Nanobody mutations against the molybdopterin synthase sulfur carrier subunit

The target is the molybdopterin synthase sulfur carrier subunit, with this sequence: MNVRYFAAARAAAGVDEERFELPAGSTVESLLAAVLDVERPGPPAGTPPLDRILARSSFLLNEVAVRDRTTVLAAGDVVDVLPPFAGG

The starting nanobody, numbered sequentially rather than by an antibody scheme, is: QVQLQESGGGLVQPGGSLRLSCAASGFTFSRSFMSWVRQAPGEGREWVSSILRDGSGPYYADSVKGRFTIARDNVKNTLYLLMDSLKSDDTAVYYCARIVPGYDPGPSWGQGTQVTVSS

Computed backbone of the complex, before any changes:
Amino acid sequence: MNVRYFAAARAAAGVDEERFELPAGSTVESLLAAVLDVERPGPPAGTPPLDRILARSSFLLNEVAVRDRTTVLAAGDVVDVLPPFAGG
Amino acid sequence: QVQLQESGGGLVQPGGSLRLSCAASGFTFSRSFMSWVRQAPGEGREWVSSILRDGSGPYYADSVKGRFTIARDNVKNTLYLLMDSLKSDDTAVYYCARIVPGYDPGPSWGQGTQVTVSS
Repeated sequence: MNVRYFAAARAAAGVDEERFELPAGSTVESLLAAVLDVERPGPPAGTPPLDRILARSSFLLNEVAVRDRTTVLAAGDVVDVLPPFAGG
Repeated sequence: QVQLQESGGGLVQPGGSLRLSCAASGFTFSRSFMSWVRQAPGEGREWVSSILRDGSGPYYADSVKGRFTIARDNVKNTLYLLMDSLKSDDTAVYYCARIVPGYDPGPSWGQGTQVTVSS
């Protein structure tokens, strides 16, 4: 799977995109757990930590909105992390 | 060099319990995202559970939620999977895995431990 980070999530993650080699049957939730557990430099000043950003973010799976984080992923899937914009 | 060694598998009747262990060395276990995966006969590897470096989470596949418990001991560098209410569908080789994104090499795996649930 590839994770693409946008806006504040990109700033907090420190990268635009990451590849995760998770086993088949992994879910959006388990992928987000792996994302949060990556050892990273601390977030830039004024940027919330990534866990705070993800808690309020929406996600696309192959450009389709994720409604349930228990949605199962396949190896070639792309997940987009979309933080809320100002106002919410 | 990364080493993962699973143990604790065996033959058990449906409804039974097992505790799997994974001894880890060659990396900083206490800073690593760890998972259990399984491979049933004739199938690919399937994610079972994951746990964050500090022991928080944890996360489970729907098929095992409420029956399995993942835990870690960062002093002993050991990952655990406590399996209760075992079903025939849980029959598989269980692997401990360290997941590191964007790194070369990719995920590290142990040799696996066989769990067989049969009446």

All structures and mutation effects here come from computation, and none was measured experimentally.

The first variant, S32R in CDR1, is predicted to impair binding. The nanobody's Ser32 only grazes target Asp37, and with arginine there the complex has no reliable pose. A positive charge near an aspartate looks attractive, but the long side chain may not fit at this spot. The starting sequence remains the working design.

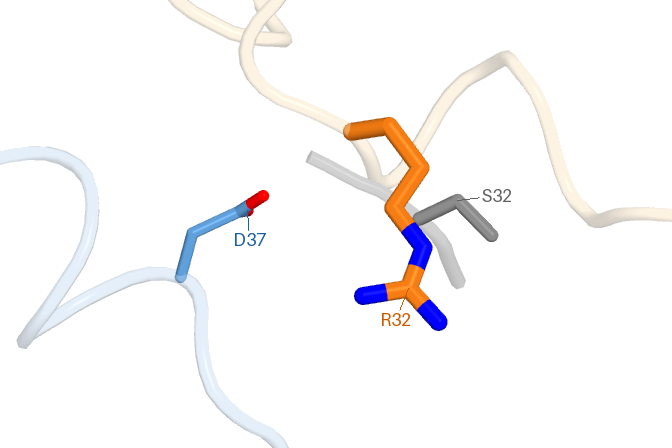
S32R beside target Asp37, with the old side chain in gray, the new one in orange and the target in blue. In every panel, a dashed line is a polar contact in that particular model; some don't hold up in repeat predictions, and the text doesn't count them.

P107I, in CDR3, is predicted to improve binding. Proline touches only target Glu21, while isoleucine lies along Glu21, Leu22 and Pro23. Nearby, the nanobody's Ile99 reaches target Pro23 and its Gly106 backbone hydrogen bonds to target Glu21. On the cost side, nanobody Trp47 loses target Pro23, and nanobody Asp104 comes close to the like charge of target Glu21. The branched side chain probably helps by covering more nonpolar surface, and removing proline may let the loop settle differently. P107I joins the working design.

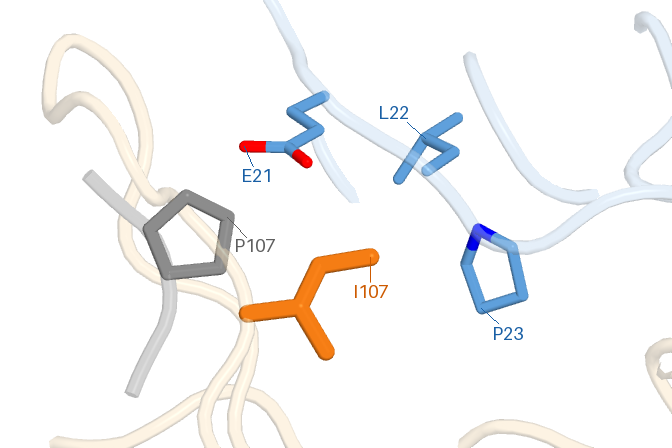
P107I with target Glu21, Leu22 and Pro23.

With R53L in CDR2, predicted binding is severely impaired. The nanobody's Arg53 forms salt bridges with target Asp37 and Glu39, rests against both, and is further tied to Asp37 by hydrogen bonds involving each residue's backbone. The leucine variant cannot be placed with confidence, plausibly because a plain hydrocarbon offers this acidic patch neither charge nor a side-chain hydrogen bond. Arg53 stays.

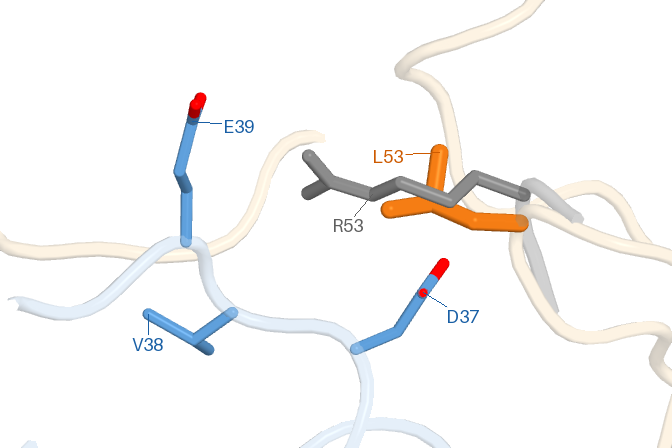
R53L laid onto the earlier design's pose, with target Asp37, Val38 and Glu39.

F33Y, in CDR1, is predicted to impair binding strongly. The nanobody's Phe33 lies against Ala33, Ala34 and Asp37 on a target helix, where the small alanines let a ring come close. Tyrosine adds only a hydroxyl, yet no trustworthy pose emerges. That hydroxyl may lack room, or a partner to make up for the water it sheds. The mutation is dropped.

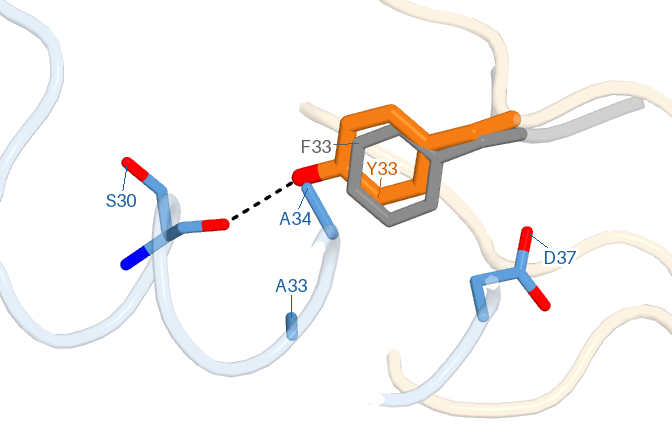
F33Y with target Ser30, Ala33, Ala34 and Asp37.

The next variant carries R53N, which is expected to impair binding by a wide margin. Asparagine can form hydrogen bonds, but it is short and neutral, so it cannot reproduce arginine's salt bridges to target Asp37 and Glu39. The complex has no dependable geometry, which suggests that polarity alone is not enough here. The working design is unchanged.

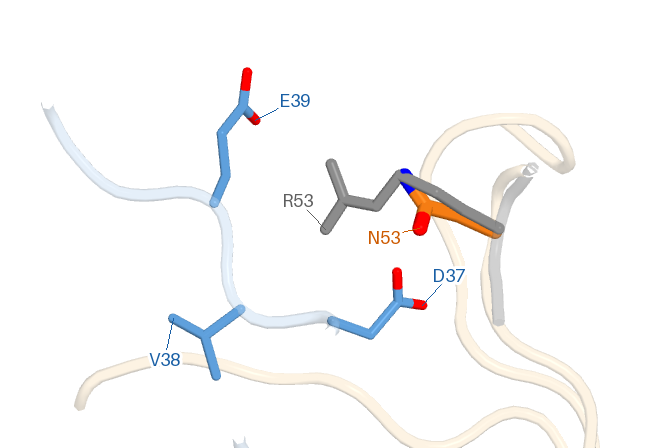
R53N superimposed on the earlier design's pose, near target Asp37, Val38 and Glu39.

For R53Y, the prediction is a large impairment of binding. Tyrosine has reach, a broad surface and a hydroxyl, but no convincing arrangement replaces arginine's hold on target Asp37 and Glu39. Leucine, asparagine and tyrosine differ widely in shape and all remove the positive charge, making that the likeliest common cause. Arginine is retained.

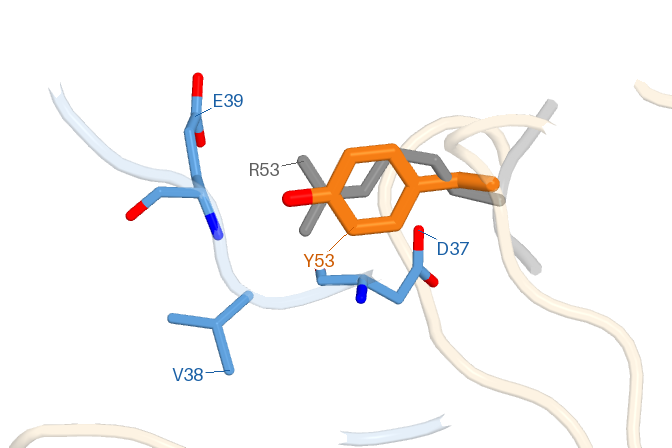
R53Y placed on the earlier design's pose, alongside target Asp37, Val38 and Glu39.

F33Q is predicted to impair binding greatly. It exchanges the ring that covers target Ala33, Ala34 and Asp37 for a flexible polar amide, and the nanobody's placement becomes uncertain. Alanine methyl groups offer an amide no hydrogen bonds, so glutamine presumably gives up nonpolar contact for little return. Phenylalanine stays in the working design.

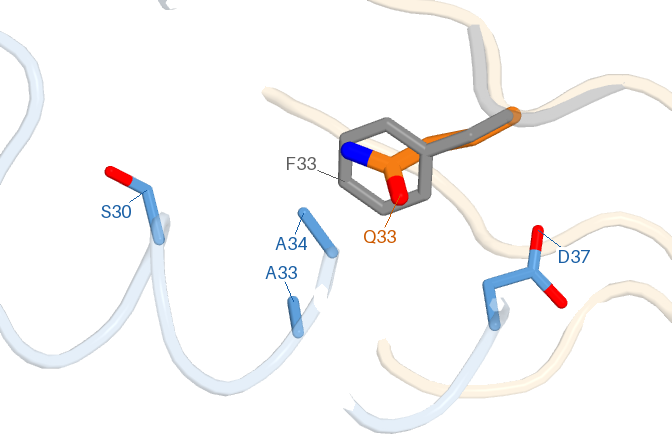
F33Q overlaid on the earlier design's pose, with target Ser30, Ala33, Ala34 and Asp37.

In CDR2, L52N sharply impairs predicted binding. The nanobody's Leu52 touches only target Asp37 in the working design, so an amide able to hydrogen bond with that aspartate might seem suitable. The variant has no reliable pose to inspect, however. Asparagine may give up leucine's nonpolar surface without reaching a useful partner, and it is not kept.

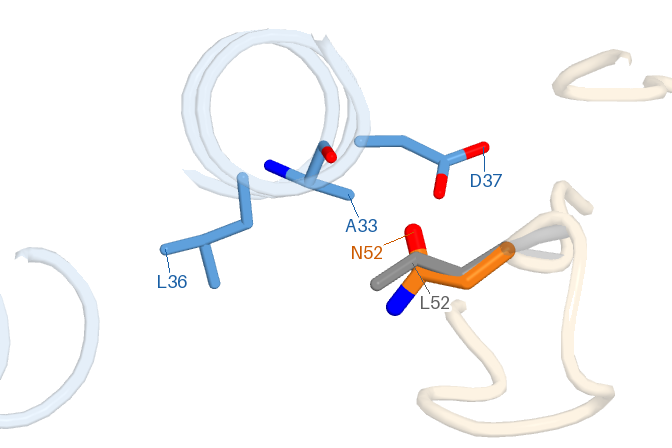
L52N laid onto the earlier design's pose, with target Ala33, Leu36 and Asp37.

L52R, at the same position, is predicted to improve binding greatly. Where leucine meets only target Asp37, arginine runs along Ala33, Leu36 and Asp37 of the helix and forms a salt bridge with the aspartate. Elsewhere, target Pro23 regains contact with nanobody Trp47 and loses it with nanobody Trp109. Arginine seems to do two jobs, with its long aliphatic stem covering the helix and its charged tip pairing with the acid. The working design now carries L52R and P107I.

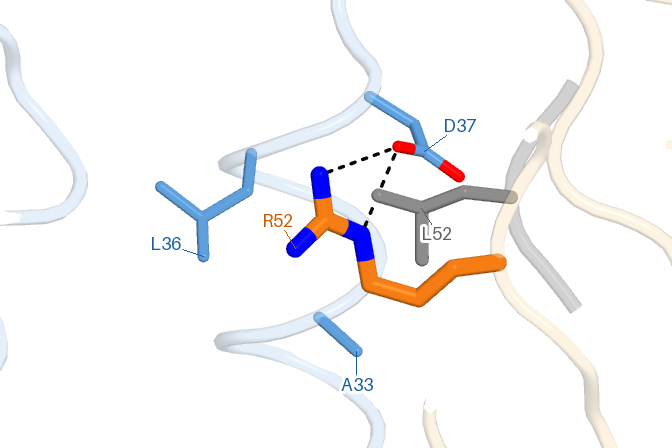
L52R with target Ala33, Leu36 and Asp37.

Next comes F33W, and predicted binding is heavily impaired. Tryptophan keeps phenylalanine's contacts with target Ala33, Ala34 and Asp37 and adds Ser30. However, nanobody Arg52 loses target Ala33, and the nanobody's Gly106 backbone loses its hydrogen bond to target Glu21. Also in CDR3, Pro105 now meets target Arg19, and Asp104 is no longer near the like charge of target Glu21. The larger ring may disturb its neighbors at a cost that outweighs these gains. It is not carried forward.

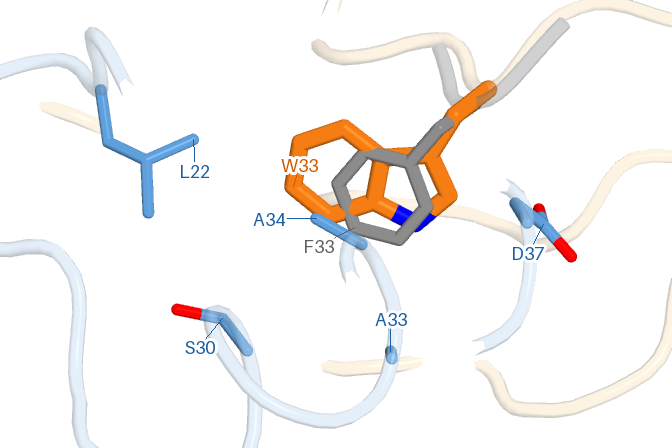
F33W with target Leu22, Ser30, Ala33, Ala34 and Asp37.

R52H is predicted to impair binding severely. Histidine still touches target Ala33, Leu36 and Asp37, but a hydrogen bond to Asp37 replaces the salt bridge, and the nanobody's Arg53 loses its own salt bridge to that residue. Because histidine is mostly uncharged at neutral pH and contacts the same residues, lost charge pairing is the likely explanation. Arginine is kept.

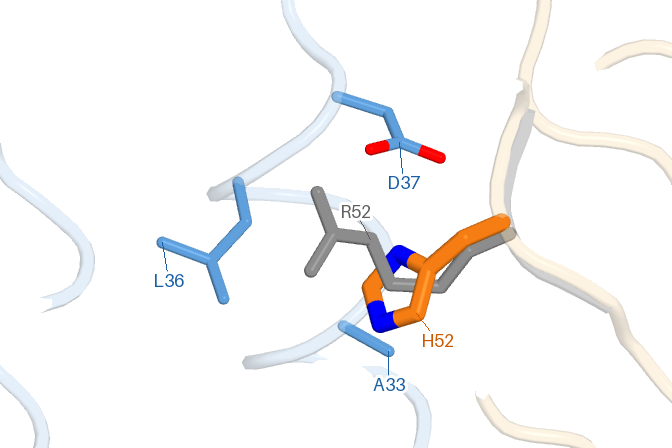
R52H beside target Ala33, Leu36 and Asp37.

Together, R52I and the CDR3 mutation I99V are expected to impair binding strongly. Isoleucine at 52 keeps target Ala33 and Asp37 but gives up Leu36 and the salt bridge. The shorter valine at 99 keeps target Leu22 and no longer reaches Pro23. Losing arginine probably accounts for much of the damage, given the histidine result, but the two effects cannot be separated. Neither mutation is adopted.

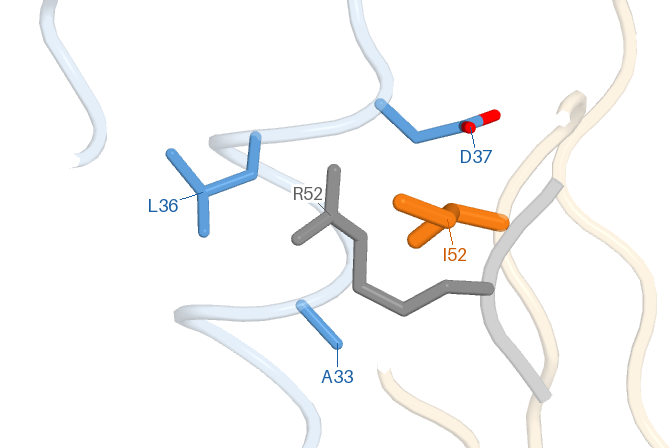
R52I with target Ala33, Leu36 and Asp37.

A variant combining R52W and Y59R, both in CDR2, greatly impairs predicted binding. In the working design, nanobody Arg52 lies along the target helix and pairs with its Asp37, while nanobody Tyr59 rests on target Glu29 and Ala33. Arginine at 59 could in principle pair with that glutamate, but no credible pose is found. A bulky neutral ring at 52, the loss of tyrosine at 59, or both could be responsible. Both mutations are discarded.

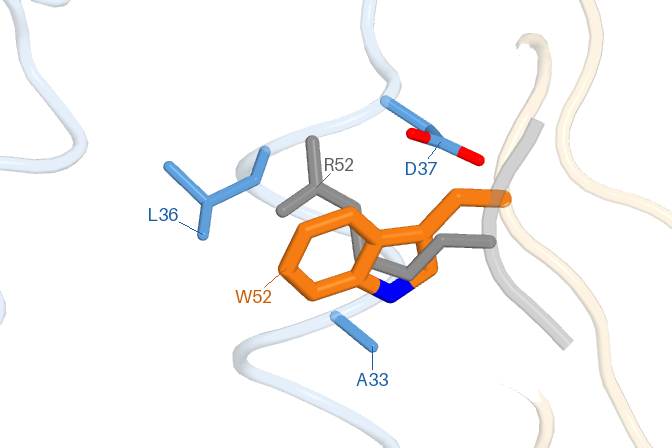
R52W with target Ala33, Leu36 and Asp37.

G102V and Y103S, made together in CDR3, are predicted to improve binding. Valine preserves glycine's backbone-to-backbone hydrogen bond with target Arg19 and adds contact along the strand at Arg19, Phe20 and Glu21. Neither tyrosine nor serine at 103 touches the target consistently. The gain comes despite losses elsewhere in the nanobody: the Arg31 salt bridge to target Glu39, the Arg53 hydrogen bond to the backbone of target Asp37, and the Ile99 contact with target Leu22. Better coverage of the strand is a plausible cause, although serine could contribute through the loop's shape. Both mutations enter the working design.

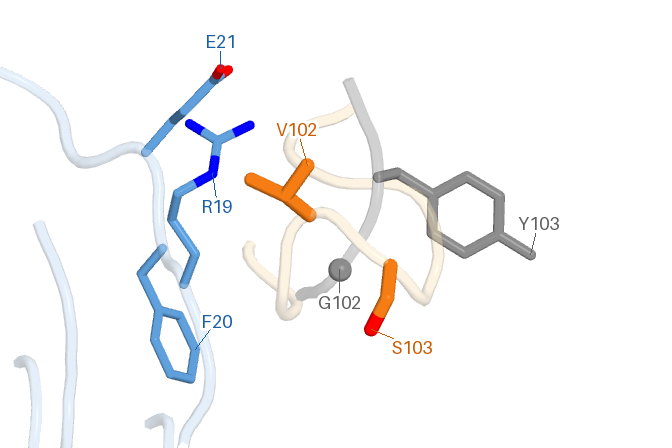
G102V and Y103S with target Arg19, Phe20 and Glu21.

Pairing R52T with V102G is predicted to impair binding drastically. Threonine touches only target Asp37, without arginine's salt bridge or its reach to Ala33 and Leu36. Glycine keeps the backbone hydrogen bond to target Arg19 but loses valine's other strand contacts. The nanobody recovers a salt bridge from Arg31 and a contact from Arg53, both to target Glu39, and its Ile99 again meets target Leu22, but these apparently do not compensate. Both mutations strip away contacts, so neither takes sole blame, and the working design stands.

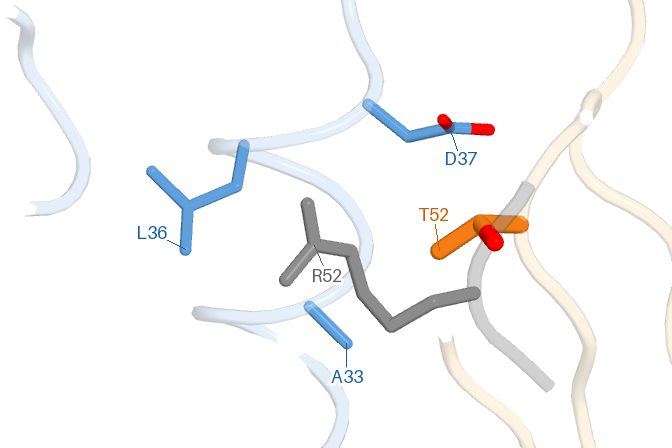
R52T with target Ala33, Leu36 and Asp37.

With F33K, modelled binding is severely impaired. Lysine might be expected to suit target Asp37, but it removes the ring that also covers target Ala33 and Ala34, and the variant finds no well-defined pose. Taken with tyrosine, glutamine and tryptophan, this suggests a site that needs a nonpolar side chain of about phenylalanine's size and shape. The nanobody keeps Phe33.

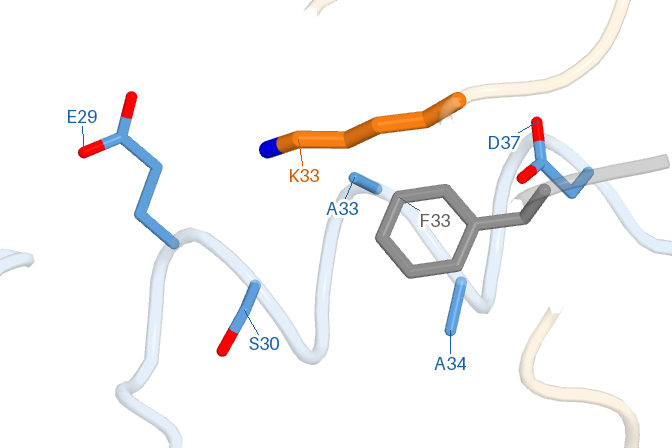
F33K with target Glu29, Ser30, Ala33, Ala34 and Asp37.

R52H, now made in the working design that includes G102V and Y103S, is again predicted to impair binding strongly. Histidine retains target Ala33, Leu36 and Asp37 and trades the salt bridge for a hydrogen bond. A new backbone hydrogen bond between nanobody framework Arg45 and target Ala24 does not rescue it. This time nanobody Arg53 keeps its salt bridge, which strengthens the inference that the charge at 52 matters in itself. The mutation is left out.

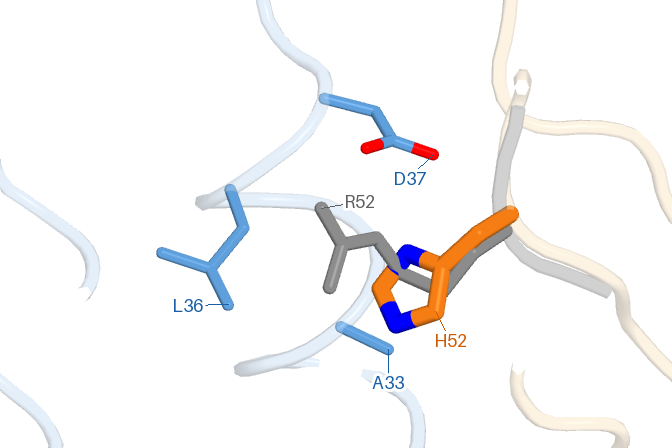
R52H in this background, with target Ala33, Leu36 and Asp37.

R53K combined with V102Q leaves predicted binding about the same. Lysine stays against target Asp37 and keeps the hydrogen bond from its own backbone, losing the salt bridge but adding a hydrogen bond to the aspartate's backbone. Glutamine keeps the backbone pairing with target Arg19 and exchanges valine's other contacts for one with Glu18 and a further hydrogen bond to the Arg19 backbone. Elsewhere in the nanobody, Ile99 regains target Leu22, the Ser103 backbone bonds to target Arg19, and Asp104 nears the like charge of target Glu21. Retaining a positive charge at 53 may be enough, though the mutations could also offset each other. Neither is taken up.

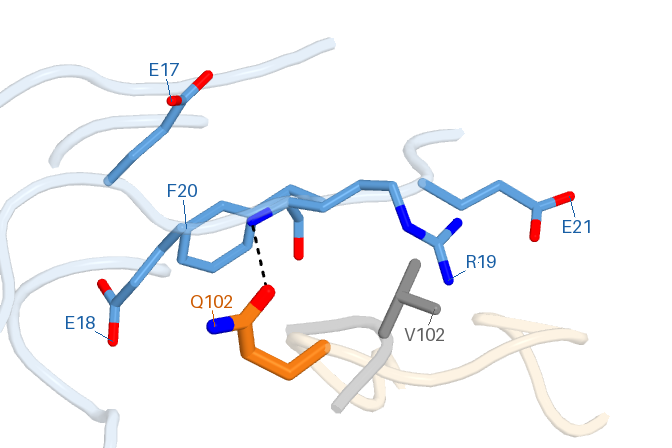
V102Q with target Glu17, Glu18, Arg19, Phe20 and Glu21.

T28S, in CDR1, is predicted to leave binding essentially unchanged. Threonine only brushes target Glu39, and serine makes no lasting contact, as fits a position at the rim of the interface. The nanobody's Arg31 regains its salt bridge with target Glu39, with no evident benefit. Threonine stays.

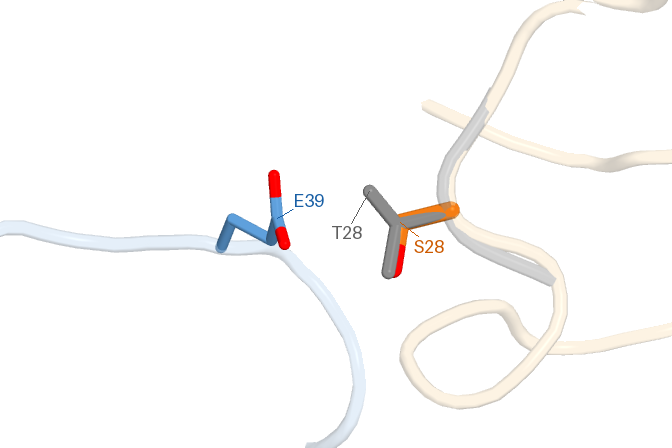
T28S near target Glu39.

The best design overall carries L52R, G102V, Y103S and P107I. Its interface is modelled with confidence, and its predicted binding is greatly improved over the start. Its sequence is: QVQLQESGGGLVQPGGSLRLSCAASGFTFSRSFMSWVRQAPGEGREWVSSIRRDGSGPYYADSVKGRFTIARDNVKNTLYLLMDSLKSDDTAVYYCARIVPVSDPGISWGQGTQVTVSS

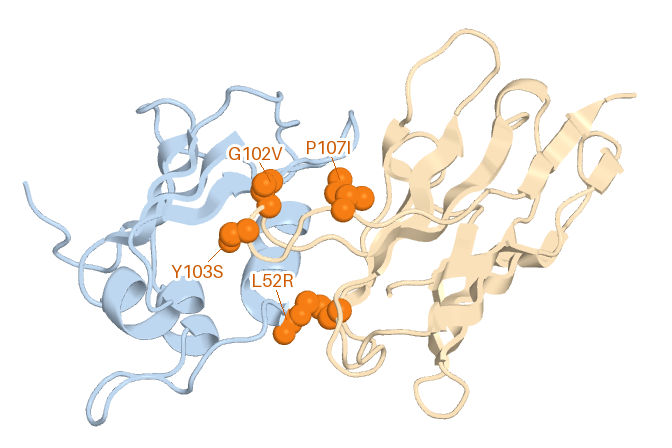
The whole final complex, with the target in pale blue, the nanobody in pale orange and the side chains that differ from the start as orange spheres.

Against this target, the predictions favor long, positively charged side chains around target Asp37, next to a nonpolar ring on target Ala33 and Ala34. In the nanobody, that means arginine at 52, which both covers the helix and forms a salt bridge, arginine or possibly lysine at 53, and phenylalanine at 33. In CDR3 they favor branched nonpolar residues along the target stretch from Arg19 to Pro23: isoleucine at 107 and, with less certainty, valine at 102, whose gain is seen only together with serine at 103. Position 102 keeps its backbone hydrogen bond to target Arg19 with every residue tried there. The nanobody's Arg31, Val37, Trp47, Tyr59, Ile99 and Pro101 complete the modelled interface, but none is tested on its own.

The predictions argue against neutral residues at nanobody positions 52 and 53, a larger or more polar side chain at 33, and arginine at 32. Although the target patch is acidic, added positive charge appears to help only where the side chain also fits the surface beneath it.